Interviewer: The target is precorrin-2 dehydrogenase from Deferribacterales: MFPLLFKLSDKKLLFIGGGNVAKRKLLSILNQSSPEVTIISKELHPDIKKLLSSNKITWINSNFKEELLKEKYYFAFICTDDKELNRKAALILKKLGTPVNICDNKELSDFFMPAVISQDDITISVSTKGKSPAFAKQLKEVISKTLKGLK
The binder is a nanobody, and this is the starting sequence: QVKLEESGGGLVQAGGSLRLSCAASERTFSNRAMAWFRQAPGAEREFVAVIGWNGGNTYYADSVKGRFTISRDNAKVTVYLQMNNLKREDTAVYFCAVGKYNVVTSSSSDYLYWGQGTQVTVSS

Predicted starting complex, target first:
């Protein structure tokens, strides 16, 4: 795997699922960029609901169905509790040319989100290549504390 | 103050077409979804169609899929409902609604502002 930095402002992103995993990924992206975001889910985390009035977010209050894909998306994040739905959605999106990140299927994922530290002019990313999200988070915390000591 | 003015209703024969319009003040288009609902006599208000703020995300009730098309023109601050192949079951008062947020939803409780409605009557 090779790390790249993508400019996501004004790009169209898709989330399938609106729970805790979607919230964490969405907040990480919104801290660094201003994309248009569509979220397809029957339920939506309260912290995401707070963002609906202040961001370019569309919530489609429905379970995923292929017919709901009305736009072309730059990246998609698939994070529902239904593993078979996640796999089916991923295959549909890949056939449409949309790269996917699937929370419960590393083999089908086209990319992974690293842990990100952003301070002023610096971005640091930590990735365990999708193998240990908990360890990546721990390293992020250690590195963040060290950076505060250098400044 | 929000104002929603529906127009385009009327009497039409089965198989015919009508185009409904709903003009809104610019304040009601502030990143909000717009929808059409309908209510037949003695029935509860039911969802017809919804369109997201940028026009890209649309959703329809099963009973109107393939026959009705929702669209919006943000320059005119207006949402439209093109109704084709009308059936007697489509007879109702049609209401325009504006969402609390940009939520593409069939739930009437997610809509803050409602028009007064326009009558559509489909005769045999």
């Amino acid at each position: 795997m090779f790390p790249l930095l993508f400019k996501l402002s004004d790009k169209k992103l898709l989330f399938i699922g609106g729970g805790n995993v979607a919230k964490r990924k969405l907040l990480s992206i919104l801290n660094q960029s201003s994309p248009e975001v569509t979220i397809i889910s029957k339920e939506l985390h309260p912290d995401i609901k707070k963002l609906l009035s202040s961001n370019k977010i569309t919530w489609i209050n429905s379970n995923f169905k292929e017919e709901l894909l009305k736009e072309k998306y730059y990246f998609a994040f698939i994070c529902t509790d239904d593993k078979e739905l996640n796999r089916k959605a991923a295959l549909i999106l890949k056939k449409l040319g949309t790269p996917v990140n699937i929370c419960d299927n590393k083999e089908l994922s086209d990319f992974f989100m690293p842990a990100v530290i952003s301070q002023d002019d610096i971005t640091i990313s930590v990735s365990t290549k999708g193998k240990s999200p908990a360890f990546a988070k721990q390293l992020k915390e250690v590195i963040s504390k060290t950076l505060k000591g250098l400044k | 103050q929000v104002k929603l003015e529906e127009s385009g209703g009327g009497l039409v024969q089965a198989g015919g077409s009508l185009r409904l319009s709903c003009a809104a003040s610019e304040r009601t288009f502030s990143n909000r979804a717009m929808a059409w609902f309908r209510q037949a006599p003695g029935a509860e208000r039911e969802f017809v169609a919804v369109i997201g703020w940028n026009g890209g995300n649309t959703y329809y009730a099963d009973s109107v899929k393939g026959r009705f098309t929702i669209s919006r023109d943000n320059a005119k601050v207006t949402v439209y409902l093109q109704m084709n192949n009308l059936k007697r079951e489509d007879t109702a008062v049609y209401f325009c609604a504006v969402g609390k947020y940009n939520v593409v939803t069939s739930s009437s409780s997610d809509y803050l502002y409602w028009g007064q409605g326009t009558q559509v009557t489909v005769s045999s």
The structures and binding effects discussed here are computed, not measured, and may be mistaken. The first variant carries N57D, in CDR2. How does it do?

Designer: It scores below the starting design, so the start remains the working design. Counting straight along the chain, the binder's Asn57 rests against the target's Thr58 and Ile60 and hydrogen-bonds to the target's Glu71. With Asp57 the model finds no placement it trusts, so no new contacts can be read. Asp is nearly the same size as Asn but negatively charged, and that charge probably sits badly near the acidic Glu71.

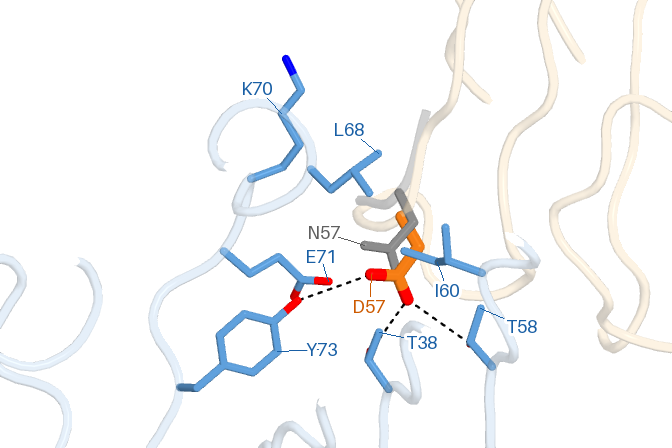
N57D, with the old side chain in gray, the new one in orange and target residues including Thr58, Ile60 and Glu71 in blue. Here and below, any dashes link polar atoms that lie close in one sampled model; the text goes by what most predictions agree on, which may be fewer bonds.

Interviewer: The next variant has two replacements, N57Q in CDR2 and T105K in CDR3. One keeps the amide and lengthens the side chain; the other adds a positive charge. What happens?

Designer: The pair is predicted to bind more weakly than the working design, which stays unchanged. Before the change, the binder's Asn57 makes the contacts just described, while its Thr105 only grazes the target's Asn61. Afterwards neither Gln57 nor Lys105 has a dependable position. Gln is as polar as Asn, so its extra length may be the trouble, but Lys105 arrives at the same time and the two effects can't be separated.

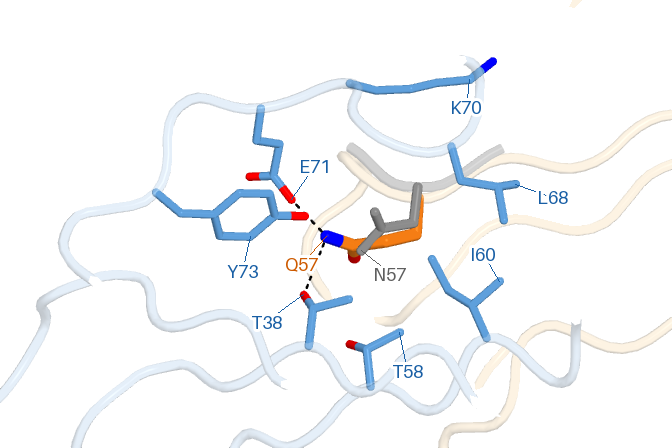
N57Q, one of the pair's two replacements, near the target's Thr58, Ile60 and Glu71.

Interviewer: Now S106G, also in CDR3. It removes a small polar side chain. Does the binder notice?

Designer: It is computed to be unfavorable, and the working design doesn't change. The binder's Ser106 has no lasting contact with the target to begin with, and the model can't place the Gly106 version reliably. The contacts therefore don't explain the loss. What the result does suggest is that a residue can matter without touching the target.

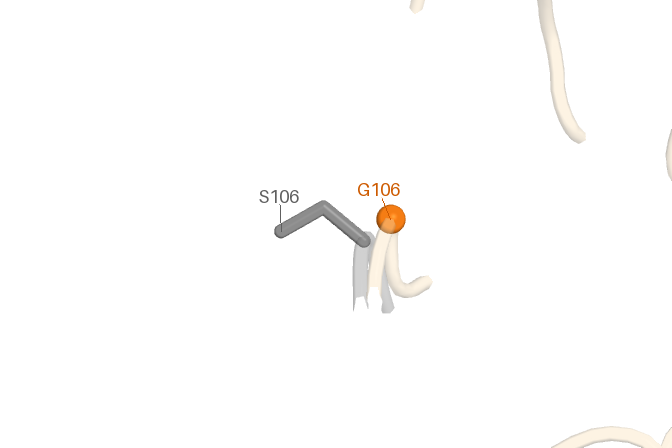
S106G, with no target residue close enough to be drawn.

Interviewer: The next replacement is G56H, in CDR2, right beside Asn57. A residue with no side chain becomes one with a polar aromatic ring. What is the outcome?

Designer: This variant scores above the starting design and becomes the working design. The binder's Gly56 comes only marginally close to the target's Lys70 and Glu71. His56 lies firmly against Glu71. The likely reason is simple: His supplies a side chain where there was none, and a polar ring is reasonable company for an acidic residue.

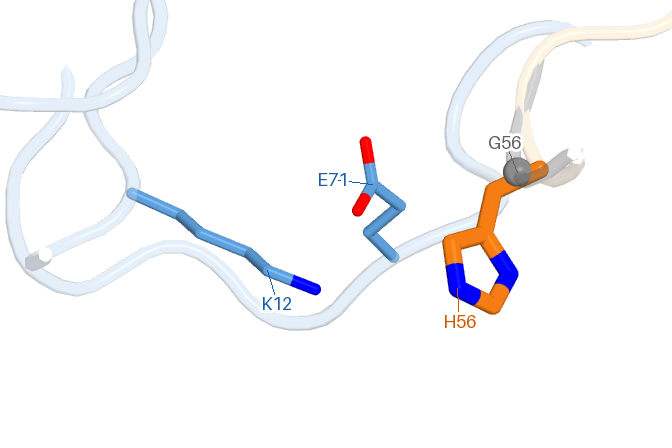
G56H, near the target's Lys12 and Glu71.

Interviewer: N57D comes up again, this time with His56 next to it. Does the new neighbor change the answer?

Designer: No. It is expected to reduce affinity, and by a large margin this time, so the working design keeps Asn57. In this context the binder's Asn57 still packs against the target's Thr58 and Ile60, though its hydrogen bond to Glu71 is no longer listed. Asp57 again leaves the model without a trustworthy arrangement. The added negative charge near Glu71 remains a plausible reason, and having His56 alongside evidently doesn't offset it.

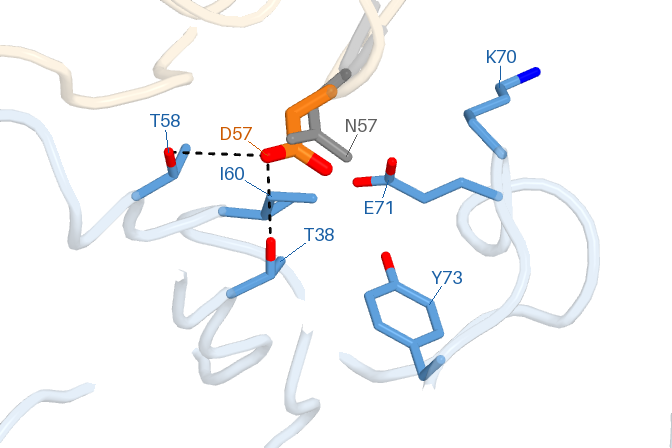
N57D in the design that carries His56, near the target's Thr58, Ile60 and Glu71.

Interviewer: T28I moves to CDR1. It swaps a small polar side chain for a greasy one. What does that do?

Designer: It is predicted to bind much more tightly, and Ile28 joins the working design. Neither Thr28 nor Ile28 holds a steady contact with the target, so the visible differences lie elsewhere. The side chain of the binder's Asn31 gains hydrogen bonds to the backbone of the target's Leu52, Ser53 and Asn55. In exchange, the binder's Trp53 gives up its packing on the target's Glu36 and Lys56, and the binder's Tyr101 no longer packs on Ser53. The new hydrogen bonds may account for part of the gain, but the contacts don't show how Ile28 brings them about.

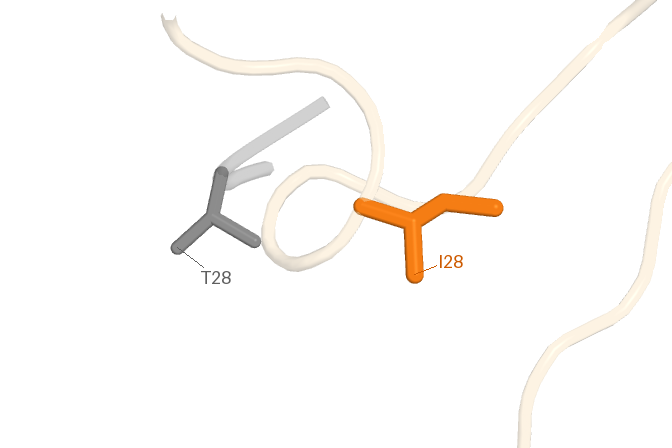
T28I, with the old binder laid onto the new pose and no target residue close enough to be drawn.

Interviewer: N102A is a single replacement in CDR3. It trims a polar side chain down to a methyl group. How does it fare?

Designer: It is computed to be strongly unfavorable, so Asn102 stays. The side chain of the binder's Asn102 hydrogen-bonds to the backbone of the target's Ile57 and to Thr58, and it also packs on Thr58. Separately, the residue pairs backbone to backbone with the target's Trp59. With Ala102 there is no pose worth reading. Ala's side chain can't hydrogen-bond, so losing those polar contacts is the probable cause.

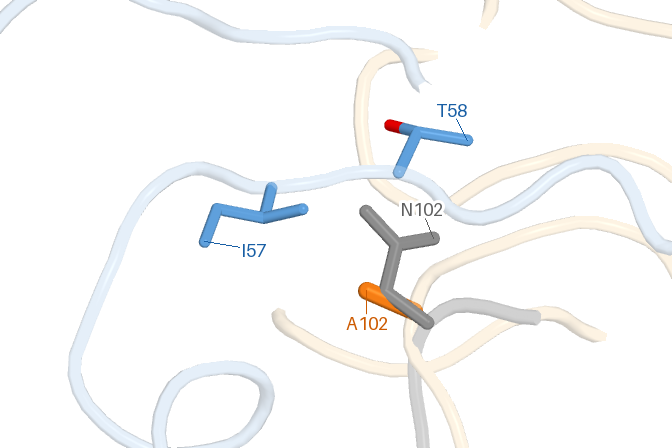
N102A, laid onto the earlier design's pose, near the target's Ile57 and Thr58.

Interviewer: Two neighbors in CDR2 change together next: N57R and T58L. The first brings a long, positively charged side chain, the second a greasy one. What is the result?

Designer: The pair scores far below the working design and is not kept. Beforehand, the binder's Asn57 packs on the target's Thr58 and Ile60, while the binder's own Thr58 makes only slight contact with the target's Lys70. Neither new side chain settles into a reliable position. Arg's positive charge might have suited Glu71, yet the variant still fails, so charge alone probably doesn't decide what position 57 accepts. Arg is also much larger than Asn, although Leu58 may share the blame.

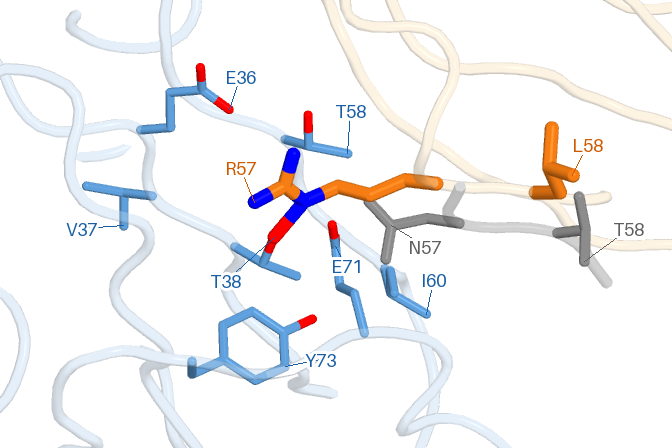
N57R and T58L, near target residues including Thr58, Ile60 and Glu71.

Interviewer: Y59R and Y101Q come as a pair, one in CDR2 and one in CDR3. Both remove an aromatic ring. Does the design tolerate that?

Designer: This combination is predicted to be very harmful, and both tyrosines stay. In the working design, the binder's Tyr59 makes light contact with the target's Lys65, Glu67 and Leu68, and its Tyr101 packs on Leu52. The variant yields no confident arrangement for either position. Arg59 would bring a positive charge close to the target's Lys65, which may hurt, but this pair alone can't show which replacement does the damage.

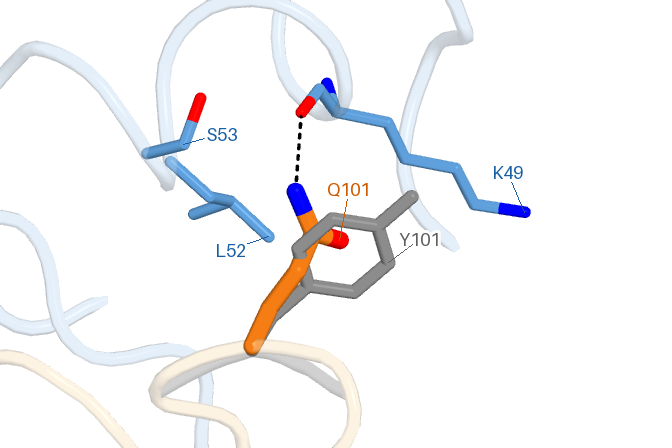
Y101Q, one of the pair's two replacements, near the target's Lys49, Leu52 and Ser53.

Interviewer: V103I, in CDR3, is a gentle change, just a slightly larger greasy side chain. Does it matter?

Designer: Hardly at all. It is predicted to be harmless, scoring level with the working design, which keeps Val103. The binder's Val103 packs on the target's Trp59; Ile103 does the same and also reaches Asn61. The two side chains are alike in character and close in size, which fits the flat result. The additional contact brings no predicted benefit.

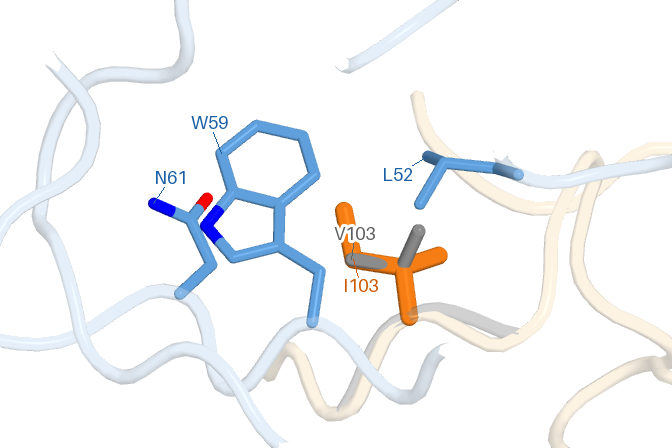
V103I, near the target's Leu52, Trp59 and Asn61.

Interviewer: The same position changes again, this time to a large aromatic residue and with a partner in CDR1: N31I and V103Y. What do the predictions say?

Designer: They expect the pair to reduce affinity severely, and the working design stands. The binder's Asn31 has been hydrogen-bonding through its side chain to the backbone of the target's Leu52, Ser53 and Asn55, while Val103 packs on Trp59. Neither Ile31 nor Tyr103 can be placed with confidence. Ile's side chain can't form hydrogen bonds, so that loss probably counts. Tyr103 is also much bulkier than Val, and the result doesn't divide the harm between them.

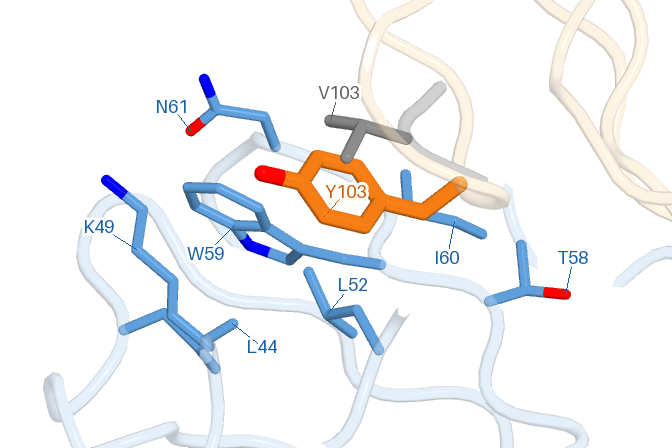
V103Y, one of the pair's two replacements, laid onto the earlier design's pose near target residues including Leu52, Trp59 and Asn61.

Interviewer: Back in CDR2, N54G and N57F arrive together. One strips away a polar side chain, and the other adds a large aromatic one. Where does that lead?

Designer: Far below the working design, which is unchanged. What makes this variant instructive is that its contacts can be read. Phe57 packs on more of the target than Asn57 did, touching Thr38, Thr58, Ile60, Lys70 and Glu71, and the binder's Thr105 gains a hydrogen bond to Asn61 and packs on it. Against that, Gly54 loses the hydrogen bonds Asn54 made to the target's Glu36 and Glu71. The binder's Asn31 lets go of the backbone of Leu52 and Ser53, and Asn102 lets go of the backbone of Ile57. The likely lesson is that extra greasy contact doesn't repay lost polar contacts, though the two replacements can't be judged separately.

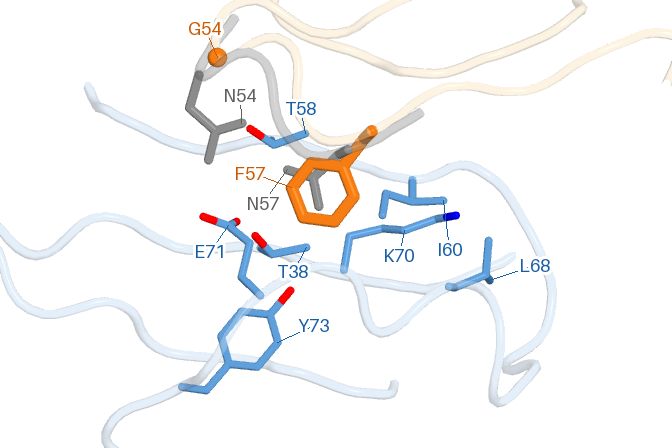
N54G and N57F, near target residues including Thr58, Ile60, Lys70 and Glu71.

Interviewer: H56W replaces the histidine in CDR2 with the largest aromatic side chain. Is a bigger ring a better one here?

Designer: Not by these predictions: it is computed to be highly unfavorable, and His56 stays. His56 packs on the target's Glu71, whereas Trp56 packs on Lys12, Glu71 and Tyr73. Meanwhile the binder's Asn54 loses its hydrogen bonds to Glu36 and Glu71, and Asn31 loses the one to the backbone of Asn55. Trp's bulk probably disturbs its surroundings, at a cost its own wider contact doesn't cover.

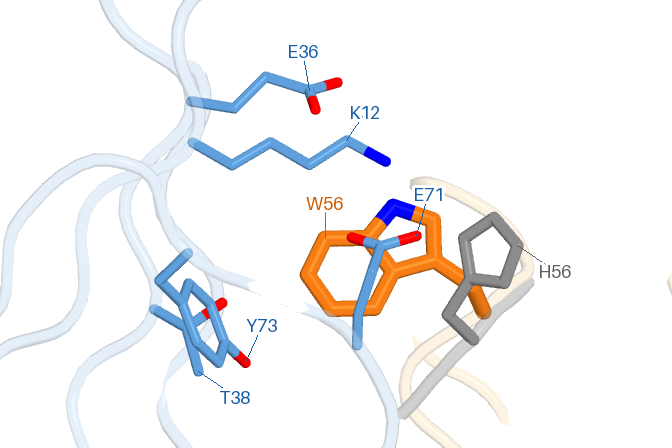
H56W, near target residues including Lys12, Glu71 and Tyr73.

Interviewer: Positions 59 and 101 change together once more, now as Y59I and Y101Q. The Gln is familiar, but the partner is greasy instead of charged. Does that alter the outcome?

Designer: It does. This pair is predicted to be helpful, and both replacements enter the working design. The binder's Tyr59 had only loose contact with the target's Lys65, Glu67 and Leu68, whereas Ile59 packs on Ile60 and Leu68. Gln101 still packs on Leu52, as Tyr101 did. A greasy side chain suits those two greasy target residues, which may explain the gain, though Gln101 could contribute too. Since both pairs contain Y101Q, the contrast with the earlier one points to Arg59 as the poorer choice.

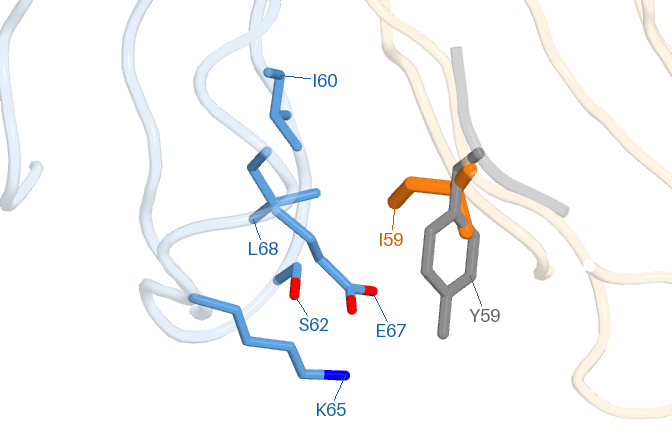
Y59I, one of the pair's two replacements, near target residues including Ile60 and Leu68.

Interviewer: H56G returns position 56 to the glycine of the starting sequence, with the other accepted replacements in place. Is the histidine still needed?

Designer: It appears so. The variant is expected to bind more weakly, and His56 is retained. His56 packs on the target's Glu71, while Gly56 barely reaches Lys70 and Glu71. This mirrors the earlier gain from G56H, and the simplest reading is again that Gly has no side chain to offer.

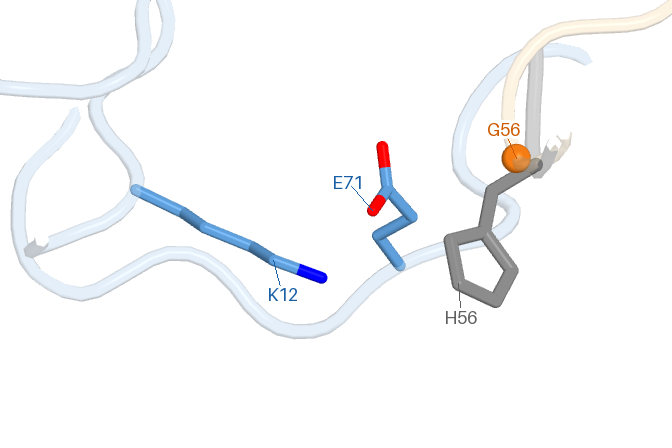
H56G, near the target's Lys12 and Glu71.

Interviewer: Which design comes out on top overall?

Designer: The one carrying T28I, G56H, Y59I and Y101Q. It scores far above the starting design, and its predicted interface is a confident one.
Its full sequence: QVKLEESGGGLVQAGGSLRLSCAASERIFSNRAMAWFRQAPGAEREFVAVIGWNGHNTIYADSVKGRFTISRDNAKVTVYLQMNNLKREDTAVYFCAVGKQNVVTSSSSDYLYWGQGTQVTVSS

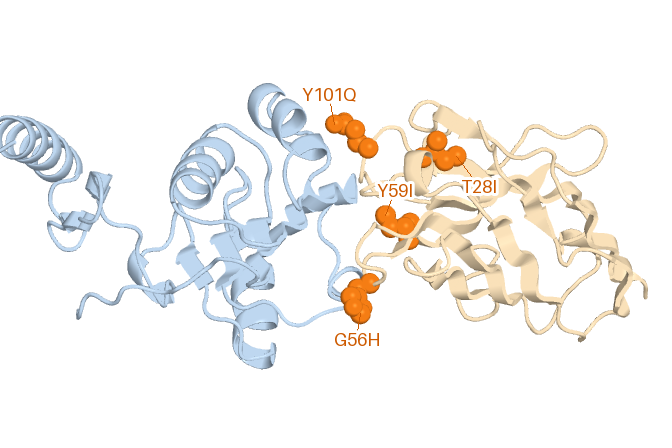
The whole complex, with the target in pale blue, the binder in pale orange and the side chains that differ from the start as orange spheres.

Interviewer: So what does this target want from a binder?

Designer: The predictions favor compact polar side chains at the center. Asn102 is the clearest case, since cutting it back to Ala is very costly. Keep Asn57 as well: Asp fails twice on its own, and Gln, Arg and Phe all fail in company. In the best design, Asn57 packs on the target's Thr58 and Ile60 and hydrogen-bonds to Glu71. Asn31 and Asn54 also look worth keeping for their hydrogen bonds, but each is tested only alongside another replacement.

Around that center, side chains should match their surroundings. Position 56 favors His, with Gly too little and Trp too much. Position 59 favors greasy Ile near the target's Ile60 and Leu68, and Arg looks poor there. Position 103 accepts Val or Ile against Trp59, while Tyr is doubtful. Gln101 is acceptable beside Ile59. Val104, which packs on Ile60, and Lys65, which forms a salt bridge with Glu67, are untested but sensible to leave alone.

What to avoid is negative charge at position 57 near Glu71, and bulk added merely to touch more of the target. Residues away from the contact surface deserve care too: T28I helps greatly and S106G hurts, and neither position touches the target steadily.